The target was thioredoxin domain-containing protein 17, from Pancrustacea.

Target sequence: MAQKFEVSGLDEYKEKLESLSSSGKTIIAMFSGGKDPATGQSWCPDCVVAQPVVDKAVSQASEDFIYVYCSVGGRDFWKDKNCVFRTDPSLKLKSVPTLIKVGTPQRLEEAQCANPKLVEMLFED

Starting minibinder: SSEEEERAAERARNRRAIPIQQRHLRKARRRLAAAERDDPGDLAIIQYLREYIEDIKRLIAKLRQN

In silico complex, binder last:
């Protein structure tokens, strides 16, 4: 089972990646709209739909993987064209949800994150 | 100089990364061939794999430029 971490915002994300850099494990990062305090669910409907598919793949992943869930913040923060998640050179996110195999060109965006075959493929060597 | 040493270290890191990306490319190609053979109507998987293969090829080309 993959070790799981939850962070919020770009600074926490970068700090978490740095702390994991010596682990030798493959990091899968999910970027999702932040959770609404009233419902406990992401403000992003596509993120809500994708989450159970991603959770299942994480639960079945080997210990060779680390999973990092990163909140991109509130809806208004994300929708700003200058949002740091959109402009950061290593991320350049276009949408949420996005799944990235860190350090590789492999990403899934939007509806791809709810496709079990694609998500499971992300958790393979 | 220190700058020359850093550039040489980067070239060495890039060269070590190439065999890793070549392995990923071979695996992705095998996976695409299997999907085209066994599941030709699954366009989401096939299109994803074709794009991913092109991304790996671009990364390998970039690593070789240094």
């Amino acid at each position: 089972m993959a070790q799981k971490f939850e962070v919020s915002g770009l600074d926490e994300y970068k700090e978490k990646l740095e702390s994991l850099s010596s682990s030798g494990k493959t990091i899968i990062a999910m970027f999702s709209g932040g959770k609404d305090p009233a419902t406990g669910q992401s403000w992003c409907p596509d993120c809500v739909v994708a989450q159970p598919v991603v959770d299942k793949a994480v639960s079945q992943a080997s210990e060779d993987f680390i999973y990092v869930y990163c909140s991109v913040g509130g809806r208004d923060f994300w929708k700003d064209k200058n949002c740091v998640f959109r402009t950061d050179p290593s991320l350049k996110l276009k949408s949420v949800p996005t799944l990235i195999k860190v350090g590789t060109p492999q990403r899934l965006e939007e509806a791809q994150c709810a496709n079990p075959k694609l998500v499971e493929m992300l958790f393979e060597d | 100089s220190s700058e020359e040493e850093e550039r040489a270290a980067e070239r060495a890191r890039n060269r070590r990364a190439i065999p890793i990306q070549q392995r990923h490319l071979r695996k992705a190609r095998r996976r695409l061939a299997a999907a085209e053979r066994d599941d030709p109507g699954d366009l989401a998987i096939i299109q994803y794999l074709r794009e991913y293969i092109e991304d790996i090829k671009r990364l390998i080309a970039k690593l070789r430029q240094n």

All structures, and the binding outcomes judged from their interfaces, were computed rather than measured.

## Mutant 1: position 4

Mutating E to A at binder position 4 probably made no real difference to predicted affinity. This site in helix 1 had no stable contact with the target before or after, so there was presumably little to lose. The starting design remained the template, the best design so far.

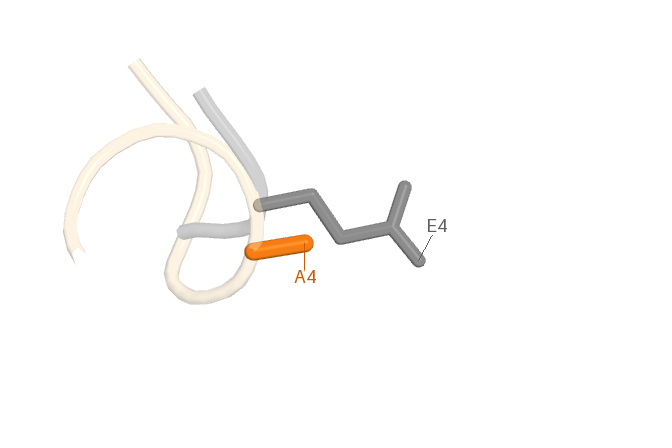
E to A at position 4, with the old side chain gray and the new one orange; target residues, blue in close-ups, are too distant to appear here. These views use one predicted model apiece and draw its polar contacts as dashes; the text follows the consensus of the predictions, so the two can differ.

## Mutant 2: positions 39, 42 and 49

D to W at position 39, D to Y at position 42 and L to V at position 49 yielded a far looser predicted binder. Both loop aspartates had formed salt bridges with target K117, while L49 in helix 2 lay against target M121. The mutant could not be placed reliably. Losing both negative charges was a plausible cause, though the mutations were not separated.

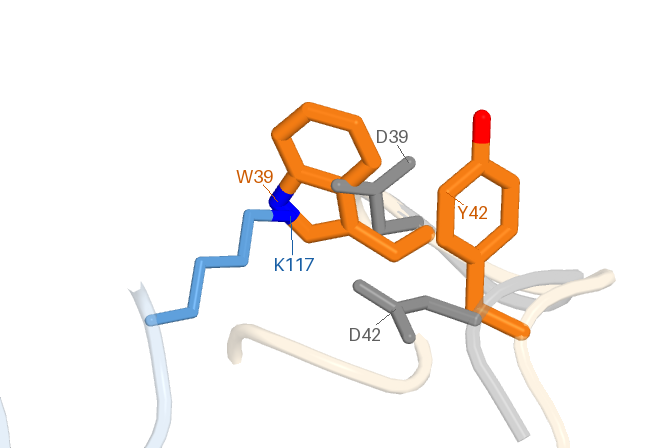
D to Y at position 42 and D to W at position 39, overlaid on the template's pose beside target K117.

## Mutant 3: position 42

In predicted binding, D to N at position 42 was a large step backward, leaving no dependable binding mode. Asparagine is about the size of aspartate but neutral, which suggested that the charge paired with target K117 mattered, even with binder D39 still present.

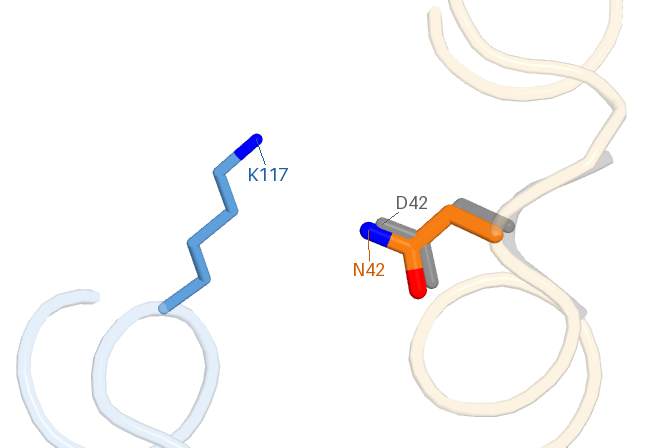
D to N at position 42, beside target K117.

## Mutant 4: position 52

The prediction for Y to K at position 52 was a large loss in affinity. The tyrosine, in helix 2, had rested against target P105 and Q106; with lysine, the binder's placement became uncertain. A flexible, charged chain probably could not replace the ring's broad packing surface.

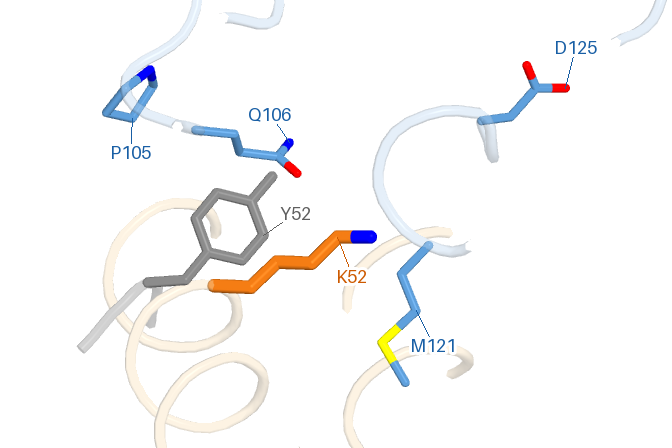
Y to K at position 52, with target P105, Q106, M121 and D125.

## Mutant 5: position 56

I to Q at position 56 gave a binder expected to hold far more loosely, with no well-defined pose. The isoleucine had only grazed target P105, so direct contacts did not explain a loss this large. It may have supported the binder's own helix packing.

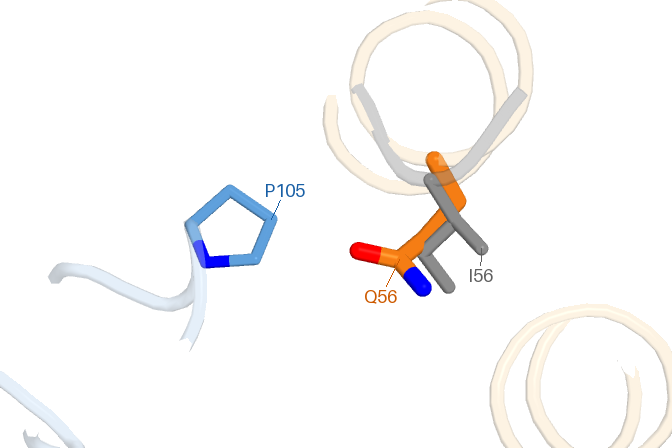
I to Q at position 56, near target P105.

## Mutant 6: position 31

For modelled binding, R to I at position 31 was a step backward. From helix 1, arginine had both packed against target M121 and formed a salt bridge with target E124. Isoleucine offers neither that reach nor that charge, which may explain why the mutant lacked a convincing pose.

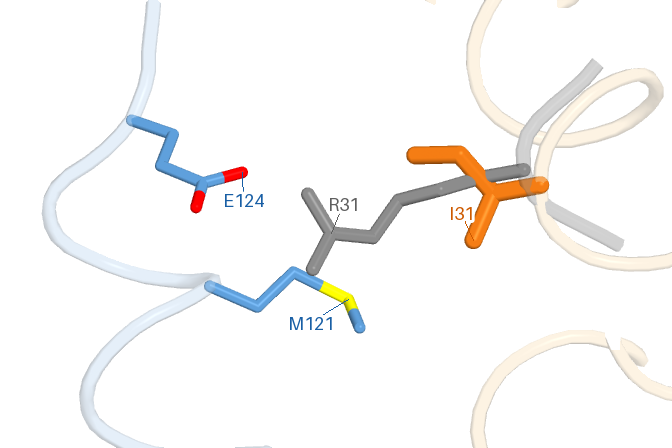
R to I at position 31, with target M121 and E124.

## Mutant 7: positions 27, 31 and 49

K to H at position 27, R to I at position 31 and L to I at position 49 brought a large predicted loss in affinity. Binder K27 had hydrogen-bonded to the backbone of target D125, and both R31 and L49 had touched target M121. No trustworthy pose emerged. The loss exceeded that from position 31 alone, suggesting a further cost from one or both other mutations.

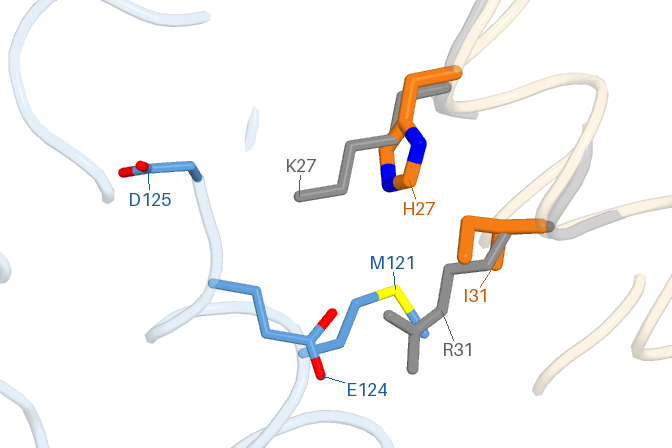
K to H at position 27 and R to I at position 31, overlaid on the template's pose with target M121, E124 and D125.

## Mutant 8: position 59

L to Y at position 59 yielded a tighter predicted binder. Both side chains packed from helix 2 against target P105. Aromatic rings often sit favorably against proline, so tyrosine probably improved an existing contact. This mutant became the template.

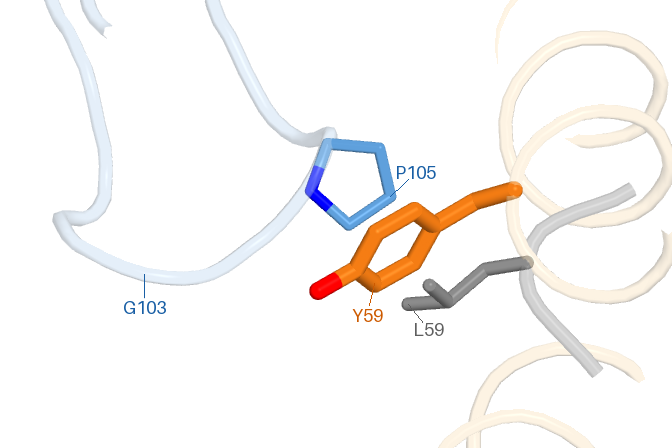
L to Y at position 59, with target G103 and P105.

## Mutant 9: positions 31, 55 and 59

R to E at position 31, D to F at position 55 and Y to L at position 59 were together a setback for computed binding. The binder adopted a different pose. Its E31 kept neither of arginine's contacts with target M121 and E124. Positions 55 and 59 left target P105: F55 met target Q106, R107, M121 and L122, while L59 met target L108, L118 and M121. The new hydrophobic packing apparently did not repay what was lost.

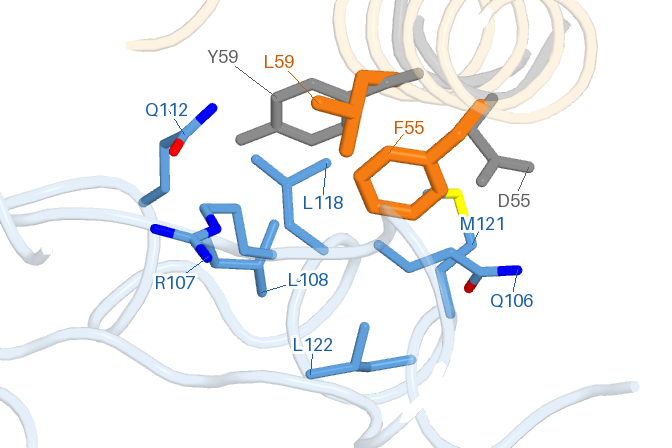
D to F at position 55 and Y to L at position 59, with the template overlaid on the new pose near target Q106, R107, L108, L118, M121 and L122.

## Mutant 10: positions 31, 44 and 55

R to Y at position 31, A to T at position 44 and D to I at position 55 were predicted to lower affinity sharply. Binder Y31 still lay against target M121, but a hydrogen bond replaced the salt bridge to E124. Binder T44 still brushed target N115 but no longer L118, and I55 packed against target P105.

Elsewhere, binder Y52 lost target P105, and binder Y48 moved its hydrogen bond from target Q106 to the backbone of R107. The missing charge and these shifts may both have contributed.

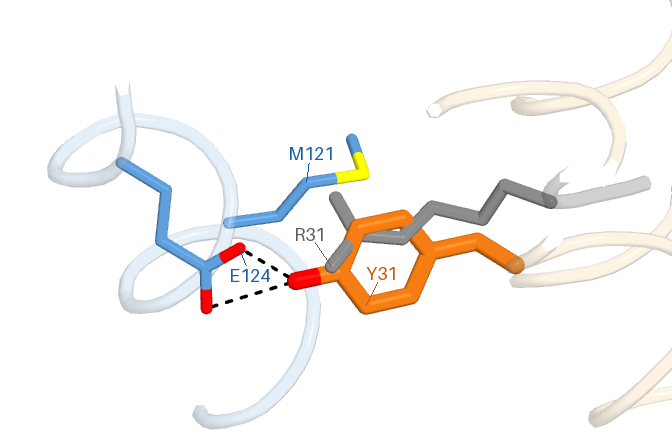
R to Y at position 31, with target M121 and E124.

## Mutant 11: positions 31, 48 and 52

R to K at position 31, Y to L at position 48 and Y to K at position 52 produced a far looser modelled binder of uncertain placement. Binder Y48 had hydrogen-bonded to target Q106 and packed against L108, L118 and M121. Leucine cannot supply that bond. Position 31 kept its charge, but lysine at 52 had already been very damaging alone, so the other mutations' costs were unclear.

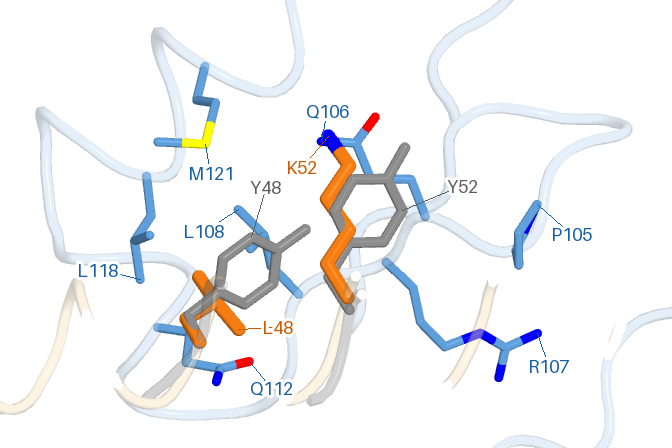
Y to L at position 48 and Y to K at position 52, overlaid on the template's pose near target P105, Q106, L108, L118 and M121.

## Mutant 12: positions 45, 48 and 55

I to K at position 45, Y to W at position 48 and D to F at position 55 set predicted binding far back, with no reliable pose. Binder I45 had lain against target K117 and L118, so lysine there risked charge repulsion. Tryptophan may have crowded the site of binder Y48, while D55 had only skimmed target P105. No single cause was isolated.

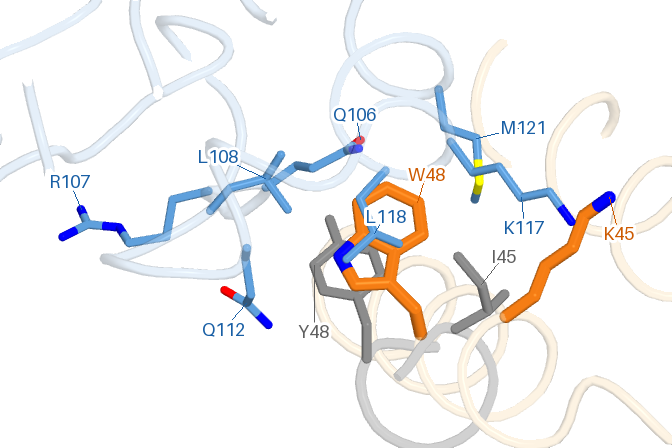
Y to W at position 48 and I to K at position 45, near target Q106, L108, K117, L118 and M121.

## Mutant 13: position 45

The prediction for I to V at position 45 was a gain in affinity. Valine, one carbon smaller, kept this helix 2 site against target K117 but gave up L118. The contacts did not explain the gain, although a smaller side chain might have let its neighbors settle better. This mutant became the template, carrying V45 and Y59.

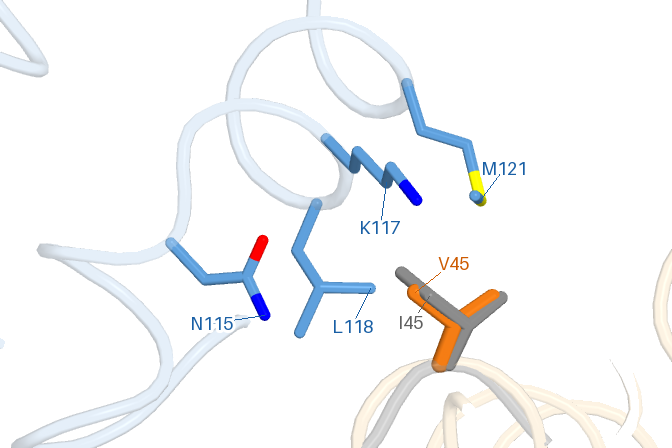
I to V at position 45, with target N115, K117, L118 and M121.

## Mutant 14: positions 42, 48 and 52

D to N at position 42, Y to W at position 48 and Y to F at position 52 yielded a much weaker predicted binder whose pose was unresolved. In the template, both tyrosines hydrogen-bonded to target Q106, and both hydroxyls were now gone. However, removing the charge facing target K117 had been very costly alone and could have sufficed here.

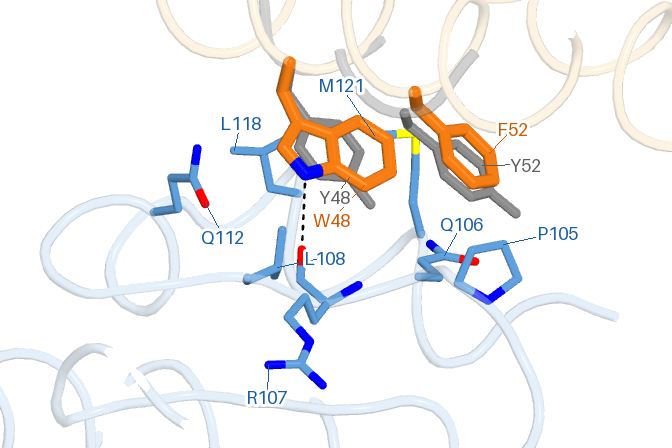
Y to W at position 48 and Y to F at position 52, near target P105, Q106, L108, L118 and M121.

## Mutant 15: position 48

In computed binding, Y to T at position 48 fell far behind the template. Threonine still touched target L118 and gained a hydrogen bond to Q112, but lost the bond to Q106 and the packing against L108 and M121. It was probably too small to cover this hydrophobic patch.

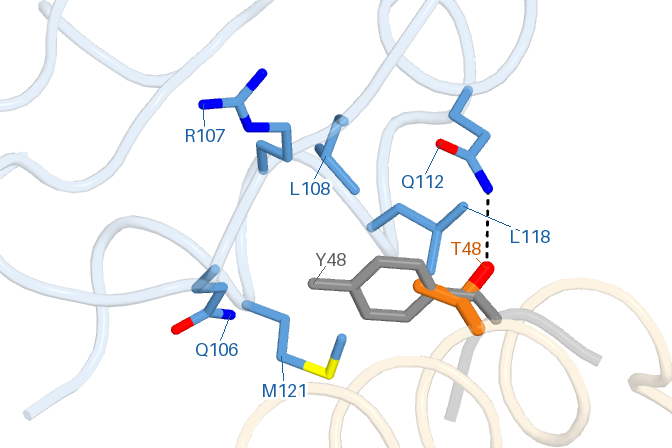
Y to T at position 48, near target Q106, L108, Q112, L118 and M121.

## Mutant 16: positions 17, 21 and 55

A to E at position 17, Q to N at position 21 and D to S at position 55 brought a predicted gain in affinity. In helix 1, position 17 still had no lasting target contact, and position 21 still only grazed target P105. Binder S55 formed a hydrogen bond to the backbone of P105. Serine can donate to a carbonyl whereas charged aspartate cannot, making this a plausible but unisolated cause. All three mutations entered the template.

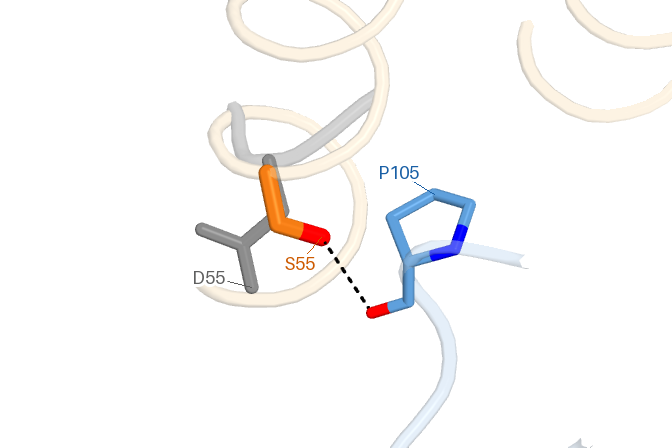
D to S at position 55, beside target P105.

## Mutant 17: positions 24, 51 and 62

H to D at position 24, E to G at position 51 and K to F at position 62 gave a binder expected to hold more tightly. Binder E51 had brushed target Q112, but none of the new residues consistently touched the target. Elsewhere, binder L49 regained packing against target M121, while binder Y59 lost a hydrogen bond that the template had made to the backbone of target G103. The benefit may have been indirect, and the contacts left its source unclear. All three mutations were kept.

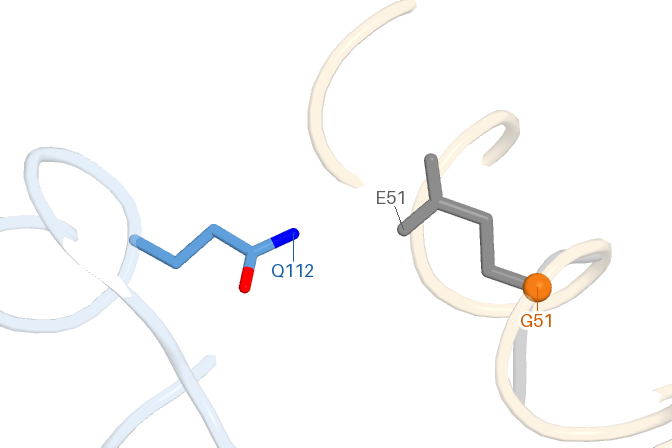
E to G at position 51, near target Q112.

## What the predictions favored

Mutant 17 was the best design overall, with far better predicted binding than the start and a confidently modelled interface. It carried E17, N21, D24, V45, G51, S55, Y59 and F62.

Final sequence: SSEEEERAAERARNRREIPINQRDLRKARRRLAAAERDDPGDLAVIQYLRGYIESIKRYIAFLRQN

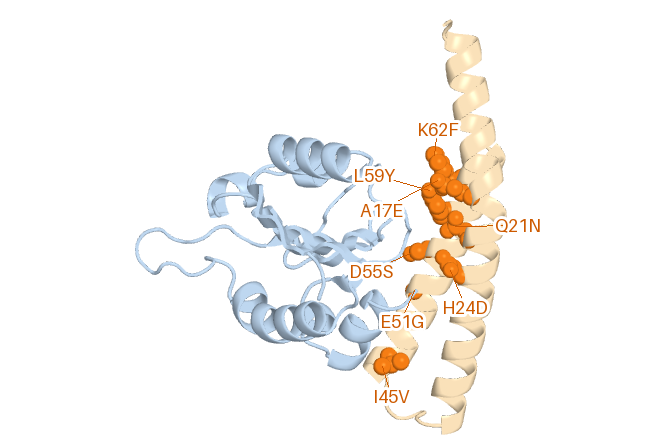
The final complex, with the target pale blue, the binder pale orange and side chains that differ from the start as orange spheres.

The predictions favored tyrosines along binder helix 2: Y48 covering target L108, L118 and M121 while hydrogen-bonding to Q106, Y52 against target Q106, and Y59 against target P105. Nonpolar residues accompanied them, with a compact V45 beside target K117, L49 on target M121, and I56 perhaps supporting the fold. A small hydrogen-bond donor at position 55 was favored only as part of a group.

They also favored keeping complementary charges: binder D39 and D42 for target K117, and binder R31 for target E124, with K27 reaching the backbone of target D125. The clearest changes to avoid were neutralizing D42, replacing R31 with isoleucine, shrinking Y48 to threonine, and putting lysine at 52 or glutamine at 56. Bulky hydrophobic residues at 55 and tryptophan at 48 appeared only in combinations predicted to bind worse, so the case against them was less certain.